The target is ribulose-phosphate 3-epimerase from Erysipelotrichaceae, an enzyme of the pentose phosphate pathway. The binding site is a mostly helical surface toward its C-terminus, where hydrophobic side chains lie among lysines and glutamates. The binder is an antibody Fv, numbered sequentially along each chain. All structures and outcomes here are computed, not measured, and may be mistaken.

Target sequence: MKISPSIASSNLLKIGEEIERIGNSYDTLHVDIEDGNFVPNITFGFDMLDHLNEYSPKPFSIHLMVCRPEDYILKLSQYNCEYIFIHTGSTKYIRKVLQMIKKNGIKAGIALNPADTIDHLLYLVEDVDAILVMTSEPDMRNNAFEMKLLSKIESIVKKTNVEVWCDGGIGQQEMIKLEKLGVYCCVVGRSLFKQEDPTIFIEKMNIL

Starting binder: VH: EVQLQQSGAELVKPGASVKLSCTASGFTSTGSEMHWVKQRPEQGLEWIGRIYPYDGKTKYDPKFQGKATITADTSSNSAYLQLSSLTSEDTAVYYCSRYDLLDDTYYWGQGTLVTVSA VL: DIQMTQSPSSLSASLGGKVTITCKASQDIHDLLAWYQHKPGKGPRLLIHYASKLAPGIPSRFSGSGSGRDYSFSISNLEPEDIATYYCLQEGAYRTFGGGTKLEIK

In the starting model, heavy CDR-H1 hydrogen-bonds to target E154 and K180, heavy R50 forms a salt bridge with target E179, and heavy L101 rests against target M147, L150 and L181. The light chain covers target I176 and the stretch from E203 to L208. Below, binder residues are marked heavy or light, and unmarked residues belong to the target.

The first design carries heavy L102F in CDR-H3 and ranks about level with the start. The leucine only grazes M147, whereas the phenylalanine lies against it. An aromatic ring is a reasonable partner for methionine, but the added contact brings no evident gain, and the start remains the best design so far.

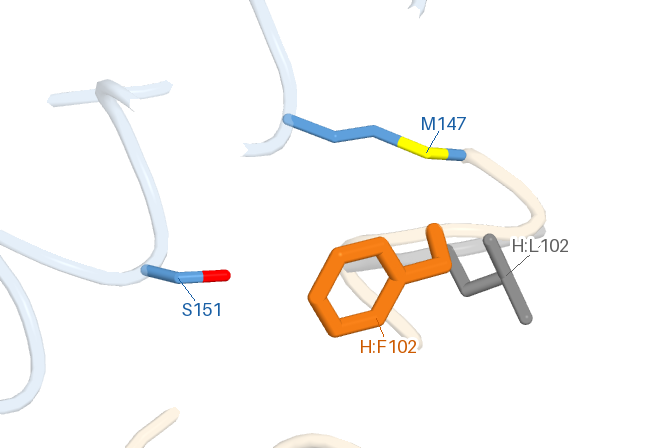
Heavy L102F near target M147 and S151, with the old side chain in gray, the new one in orange and target residues in blue. Each close-up shows one of several predicted models, with close polar atoms joined by dashes; the text follows the consensus of the predictions, so the two can differ.

Heavy G31I combined with light Y50A gives a much poorer predicted binder, and is set aside. Heavy G31 had hydrogen-bonded to E154 through its backbone, while light Y50 had covered I176 and hydrogen-bonded to K180. The new design cannot be placed reliably on the target. A branched side chain may crowd CDR-H1, and alanine cannot replace the tyrosine ring, but the two effects cannot be separated.

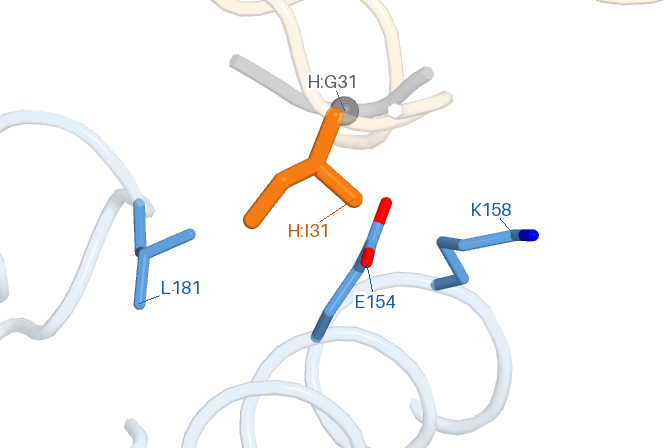
Heavy G31I with target E154, K158 and L181.

With heavy E33D and heavy L102F together, the modelled interface improves. Heavy D33 keeps the backbone hydrogen bond and the packing that the glutamate had with K180, but its shorter side chain no longer brings a negative charge close to E179. Heavy F102 here only brushes S151. Since heavy L102F alone changed little, the gain probably comes from heavy E33D, perhaps through reduced repulsion. Both substitutions are carried forward.

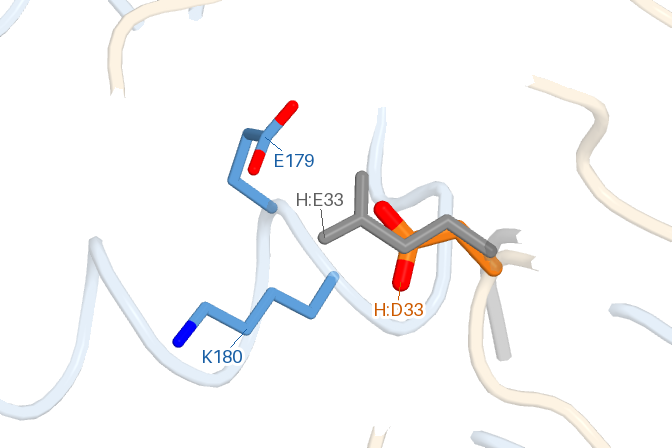
Heavy E33D with target E179 and K180.

Light A93I, in CDR-L3, ranks worse than the best design so far. The isoleucine retains the backbone hydrogen bond to I207 and adds hydrophobic contact with I207 and L208, while light H30 loses its backbone hydrogen bond to K204. The extra bulk may shift the neighbouring loop, although the contacts do not settle the cause. The alanine stays.

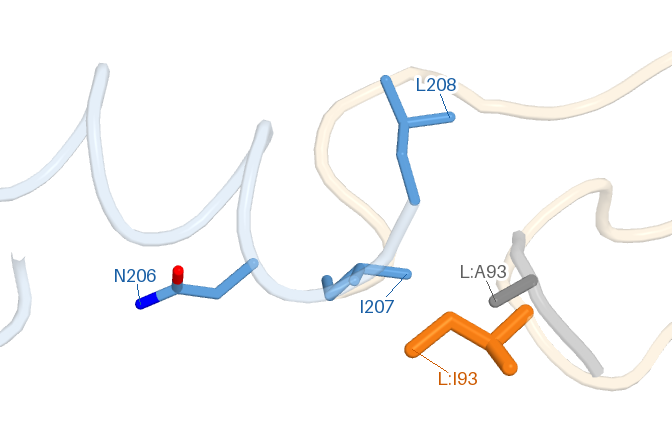
Light A93I with target N206, I207 and L208.

The design with heavy D55T, in CDR-H2, is expected to be a stronger binder and becomes the best so far. The aspartate had only marginal contact with N161, and the threonine is similarly marginal at V157 and G182. Heavy Y52 gains packing against E179 but loses its hydrogen bond to that residue's backbone. Light H30 loses its bond to K204, and light L32 leaves I176. These contacts do not explain the gain, though a neutral side chain may be easier to accommodate beside V157 than a carboxylate.

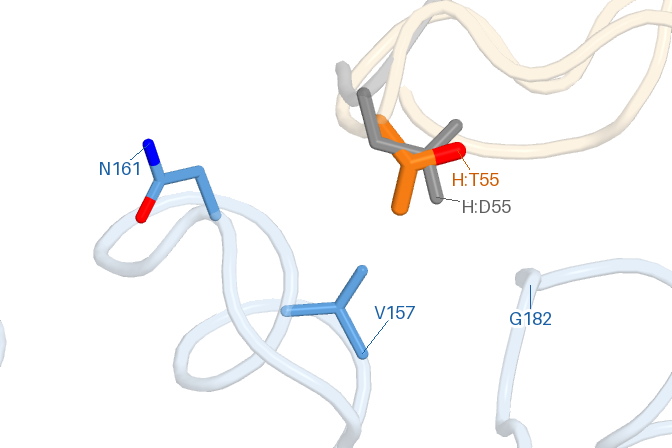
Heavy D55T with target V157, N161 and G182.

Heavy D33T, heavy Y54F and heavy Y99H together are far inferior by the score. Heavy D33 and heavy Y99 had both lain against K180, and heavy Y54 had spanned E154, V157 and K158. The model finds no dependable binding arrangement for the new design, so no single substitution can be blamed, although altering both neighbours of K180 at once may be costly. None is retained.

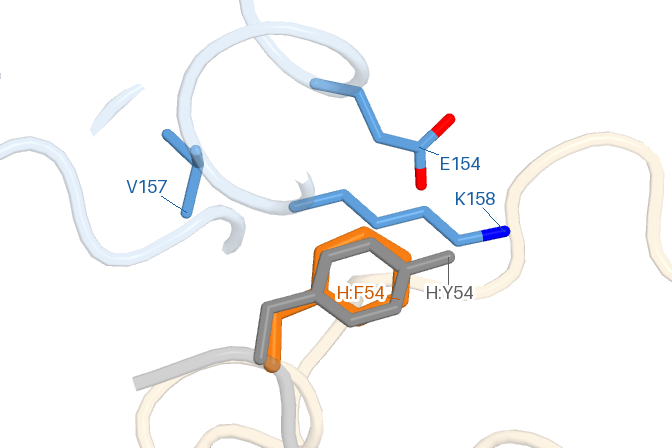
Heavy Y54F with target E154, V157 and K158.

Light H30K, in CDR-L1, makes the modelled interface deteriorate sharply, and is dropped. The histidine had rested on E203 and K204. The lysine keeps those contacts, reaches I207 and forms a salt bridge with E203, while heavy D33 comes close to the like charge of E179. The local contacts look favorable and do not account for so large a loss. One possibility is that a flexible, positively charged chain beside K204 suits this patch less well than a ring.

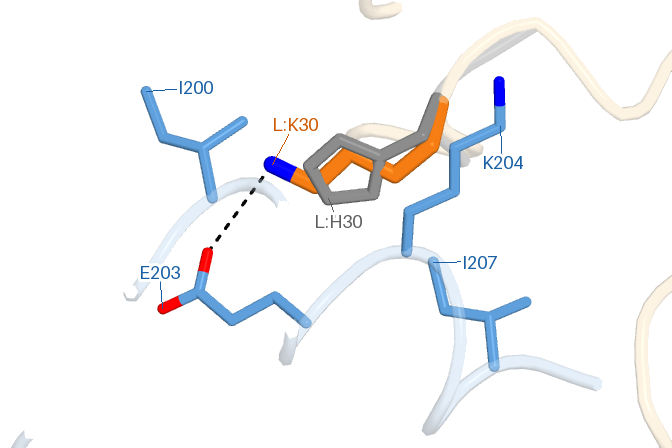
Light H30K with target I200, E203, K204 and I207.

Pairing heavy T30Y with heavy Y54Q yields a poorer predicted binder. Heavy position 30 keeps its hydrogen bond to E154, which runs through the backbone, and the tyrosine adds no contact of its own. Heavy Q54 still meets V157 and K158 but no longer reaches E154. Elsewhere, heavy L101 gains contact with K177, and light H30 with I207. Loss of the broad ring at heavy 54 is a plausible cause, but this design does not isolate it, and neither substitution is kept.

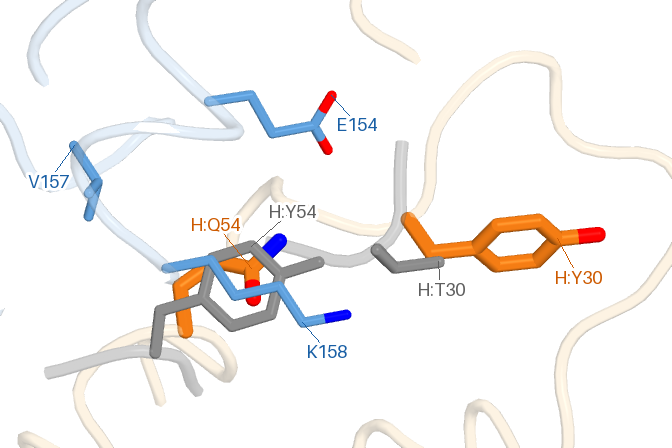
Heavy Y54Q and heavy T30Y with target E154, V157 and K158.

Light H30Y leaves the ranking essentially unchanged. The tyrosine extends the histidine's contacts with E203 and K204 to I200 and I207, hydrogen-bonds to E203 and restores the backbone bond to K204. The patch evidently accepts a larger neutral ring, yet the richer contacts bring no predicted advantage. The best design so far keeps its histidine.

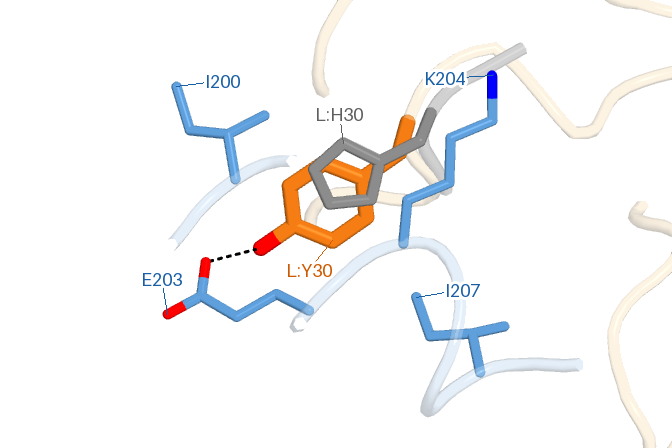
Light H30Y with target I200, E203, K204 and I207.

Heavy S29G likewise ranks about the same, and is not adopted. The serine's hydrogen bond to E154 disappears, and the glycine scarcely meets that residue. The bond appears dispensable, perhaps because the backbone at heavy T30 and heavy G31 also engages E154.

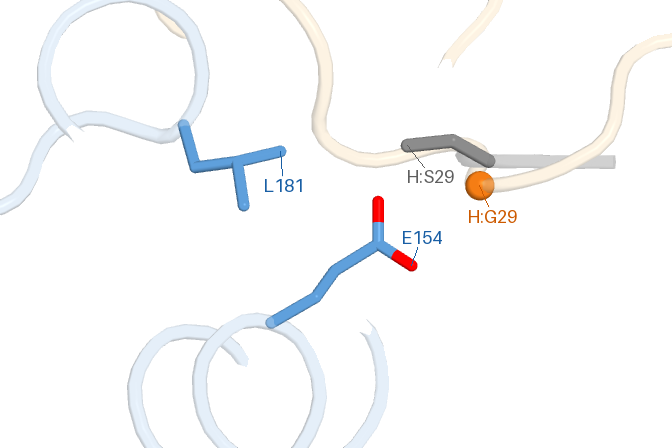
Heavy S29G with target E154 and L181.

The combination of heavy Y52I, heavy D103E and light H30Y is a better predicted binder, and all three are carried forward. Heavy I52 gives up the tyrosine's hydrogen bond and packing with E179 but stays against K180 and G182. Heavy position 103 has no persistent target contact before or after. Light Y30 again spans I200, E203, K204 and I207, with hydrogen bonds to E203 and K204. Elsewhere, heavy L101 gains K177, light Y50 loses its hydrogen bond to K180, and heavy D33 sits close to E179, so that like-charge approach is tolerable here. Because light H30Y alone was neutral, the gain probably involves one or both heavy substitutions. A compact hydrophobic side chain may fit well beside G182, but this is not tested separately.

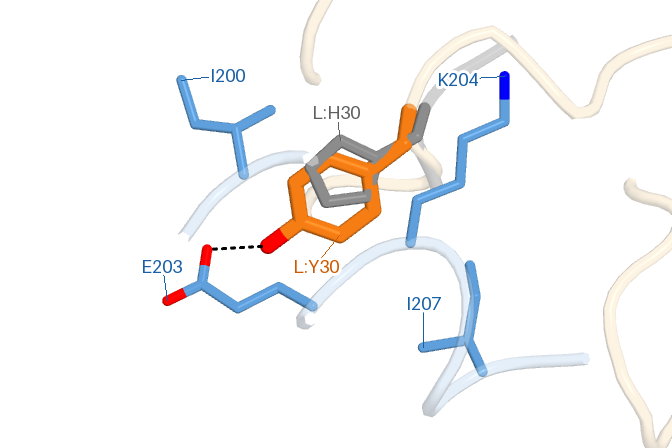
Light H30Y with target I200, E203, K204 and I207.

Heavy S29F, heavy D33Q and light G92A together rank far worse, and all are discarded. Previously, heavy S29 hydrogen-bonded to E154, heavy D33 held K180 through its backbone and by packing, and light G92 lightly touched I207. The new complex is too uncertain for its contacts to be read. Each substitution enlarges a residue at the interface, so crowding is possible, but its source cannot be assigned.

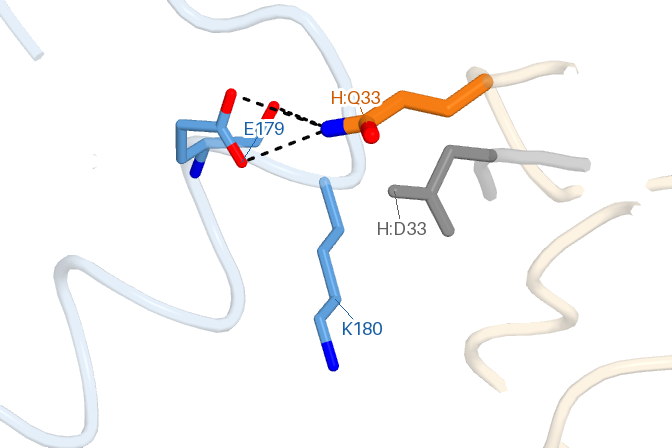
Heavy D33Q with target E179 and K180.

With heavy Y54R alone, the design is expected to be a much weaker binder. The tyrosine had lain across E154, V157 and K158, whereas the arginine variant has no reliably modelled position on the target. Arginine could in principle pair with E154, but it removes the ring from V157 and would place a positive charge near K158, either of which may be responsible. The tyrosine is kept.

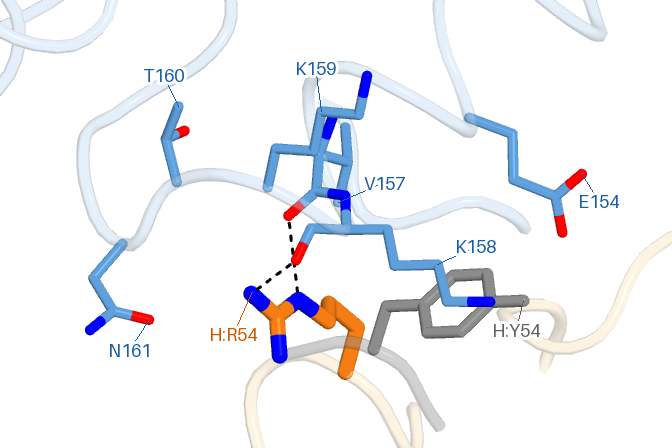
Heavy Y54R with target E154 and the stretch from V157 to N161.

The modelled interface deteriorates greatly with heavy I52E, light Y50F and light R95N. Heavy E52 loses the isoleucine's contacts with K180 and G182 and puts a carboxylate near E179. Light F50 stays on I176 and also reaches Q173, while light N95 removes the arginine's positive charge from the vicinity of K180 and makes no lasting contact. Heavy Y106 gains a hydrogen bond to K180, but packing is lost between heavy D33 and K180, heavy L101 and L150, and heavy D104 and K177. Repulsion at heavy 52 is a likely contributor, though it is not isolated. The best design so far is unchanged.

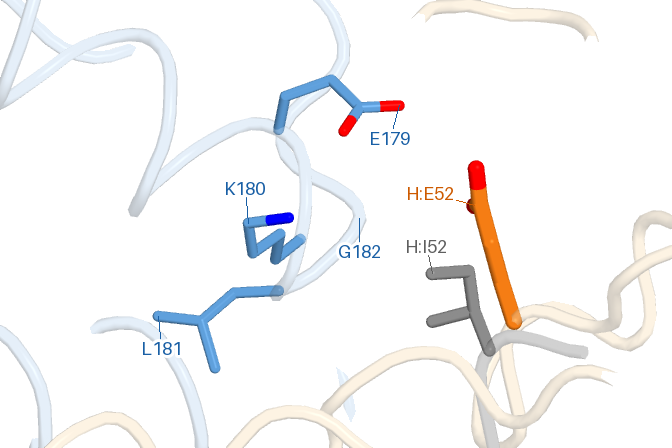
Heavy I52E with target E179, K180, L181 and G182.

The design with heavy Y54S, heavy Y99T and light Y50F is inferior by the score. Heavy S54 still meets V157 and K158 but not E154, heavy T99 keeps K180 but loses K177, and light F50 remains on I176. Hydrogen bonds appear from heavy T30 to E154 and from heavy Y106 to K180, and heavy D33 no longer crowds the charge of E179. Heavy L101 gains K180 but leaves L150, and heavy F102 leaves M147. The polar gains may fail to offset the lost aromatic and hydrophobic packing, and the substitutions are not retained.

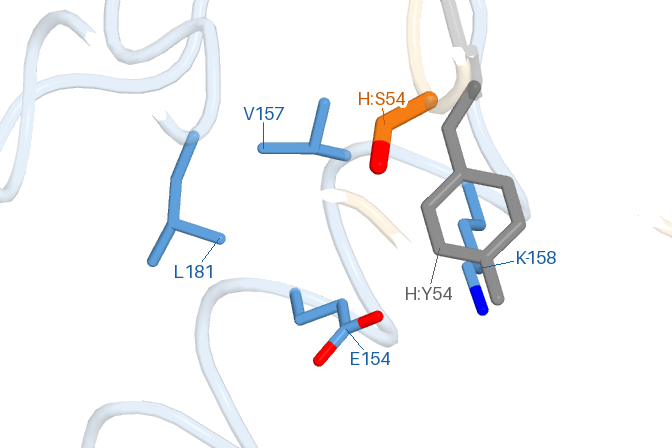
Heavy Y54S with target E154, V157, K158 and L181.

The best design overall carries heavy E33D, Y52I, D55T, L102F and D103E, together with light H30Y. It ranks far better than the start, and its interface is predicted with confidence.

Final binder: VH: EVQLQQSGAELVKPGASVKLSCTASGFTSTGSDMHWVKQRPEQGLEWIGRIIPYTGKTKYDPKFQGKATITADTSSNSAYLQLSSLTSEDTAVYYCSRYDLFEDTYYWGQGTLVTVSA VL: DIQMTQSPSSLSASLGGKVTITCKASQDIYDLLAWYQHKPGKGPRLLIHYASKLAPGIPSRFSGSGSGRDYSFSISNLEPEDIATYYCLQEGAYRTFGGGTKLEIK

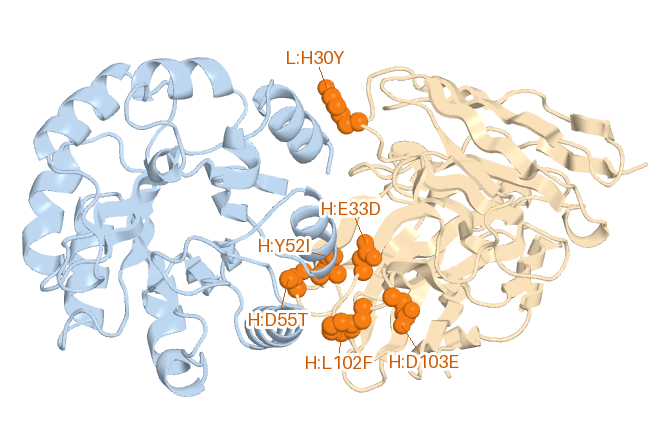
The whole final complex, with the target in pale blue, the binder in pale orange and the side chains that differ from the start as orange spheres.

Against this target, the predictions favor a binder that surrounds K180, with a short aspartate at heavy 33, isoleucine at heavy 52 and tyrosine at heavy 99, while heavy R50 pairs with E179. They favor tyrosine at heavy 54 across E154, V157 and K158, and neutral threonine over aspartate at heavy 55. The best model also holds E154 through the backbone of heavy 30 and 31, and covers M147, L150 and L181 with the hydrophobic tip of CDR-H3, although these contacts are not shown to be essential. On the light side, the predictions favor histidine or tyrosine at position 30 over E203 and K204, and a small residue at 93 bonded to the I207 backbone, with light L32 and light Y50 covering I207, L208 and I176.

The clearest substitutions to avoid are arginine at heavy 54, lysine at light 30 and isoleucine at light 93, each of which ranks worse on its own. Glutamate at heavy 52 and bulkier residues at heavy 29, 30 and 31 are suspect, but appear only in combinations. Throughout, an added salt bridge or a wider set of contacts does not by itself signal stronger predicted binding.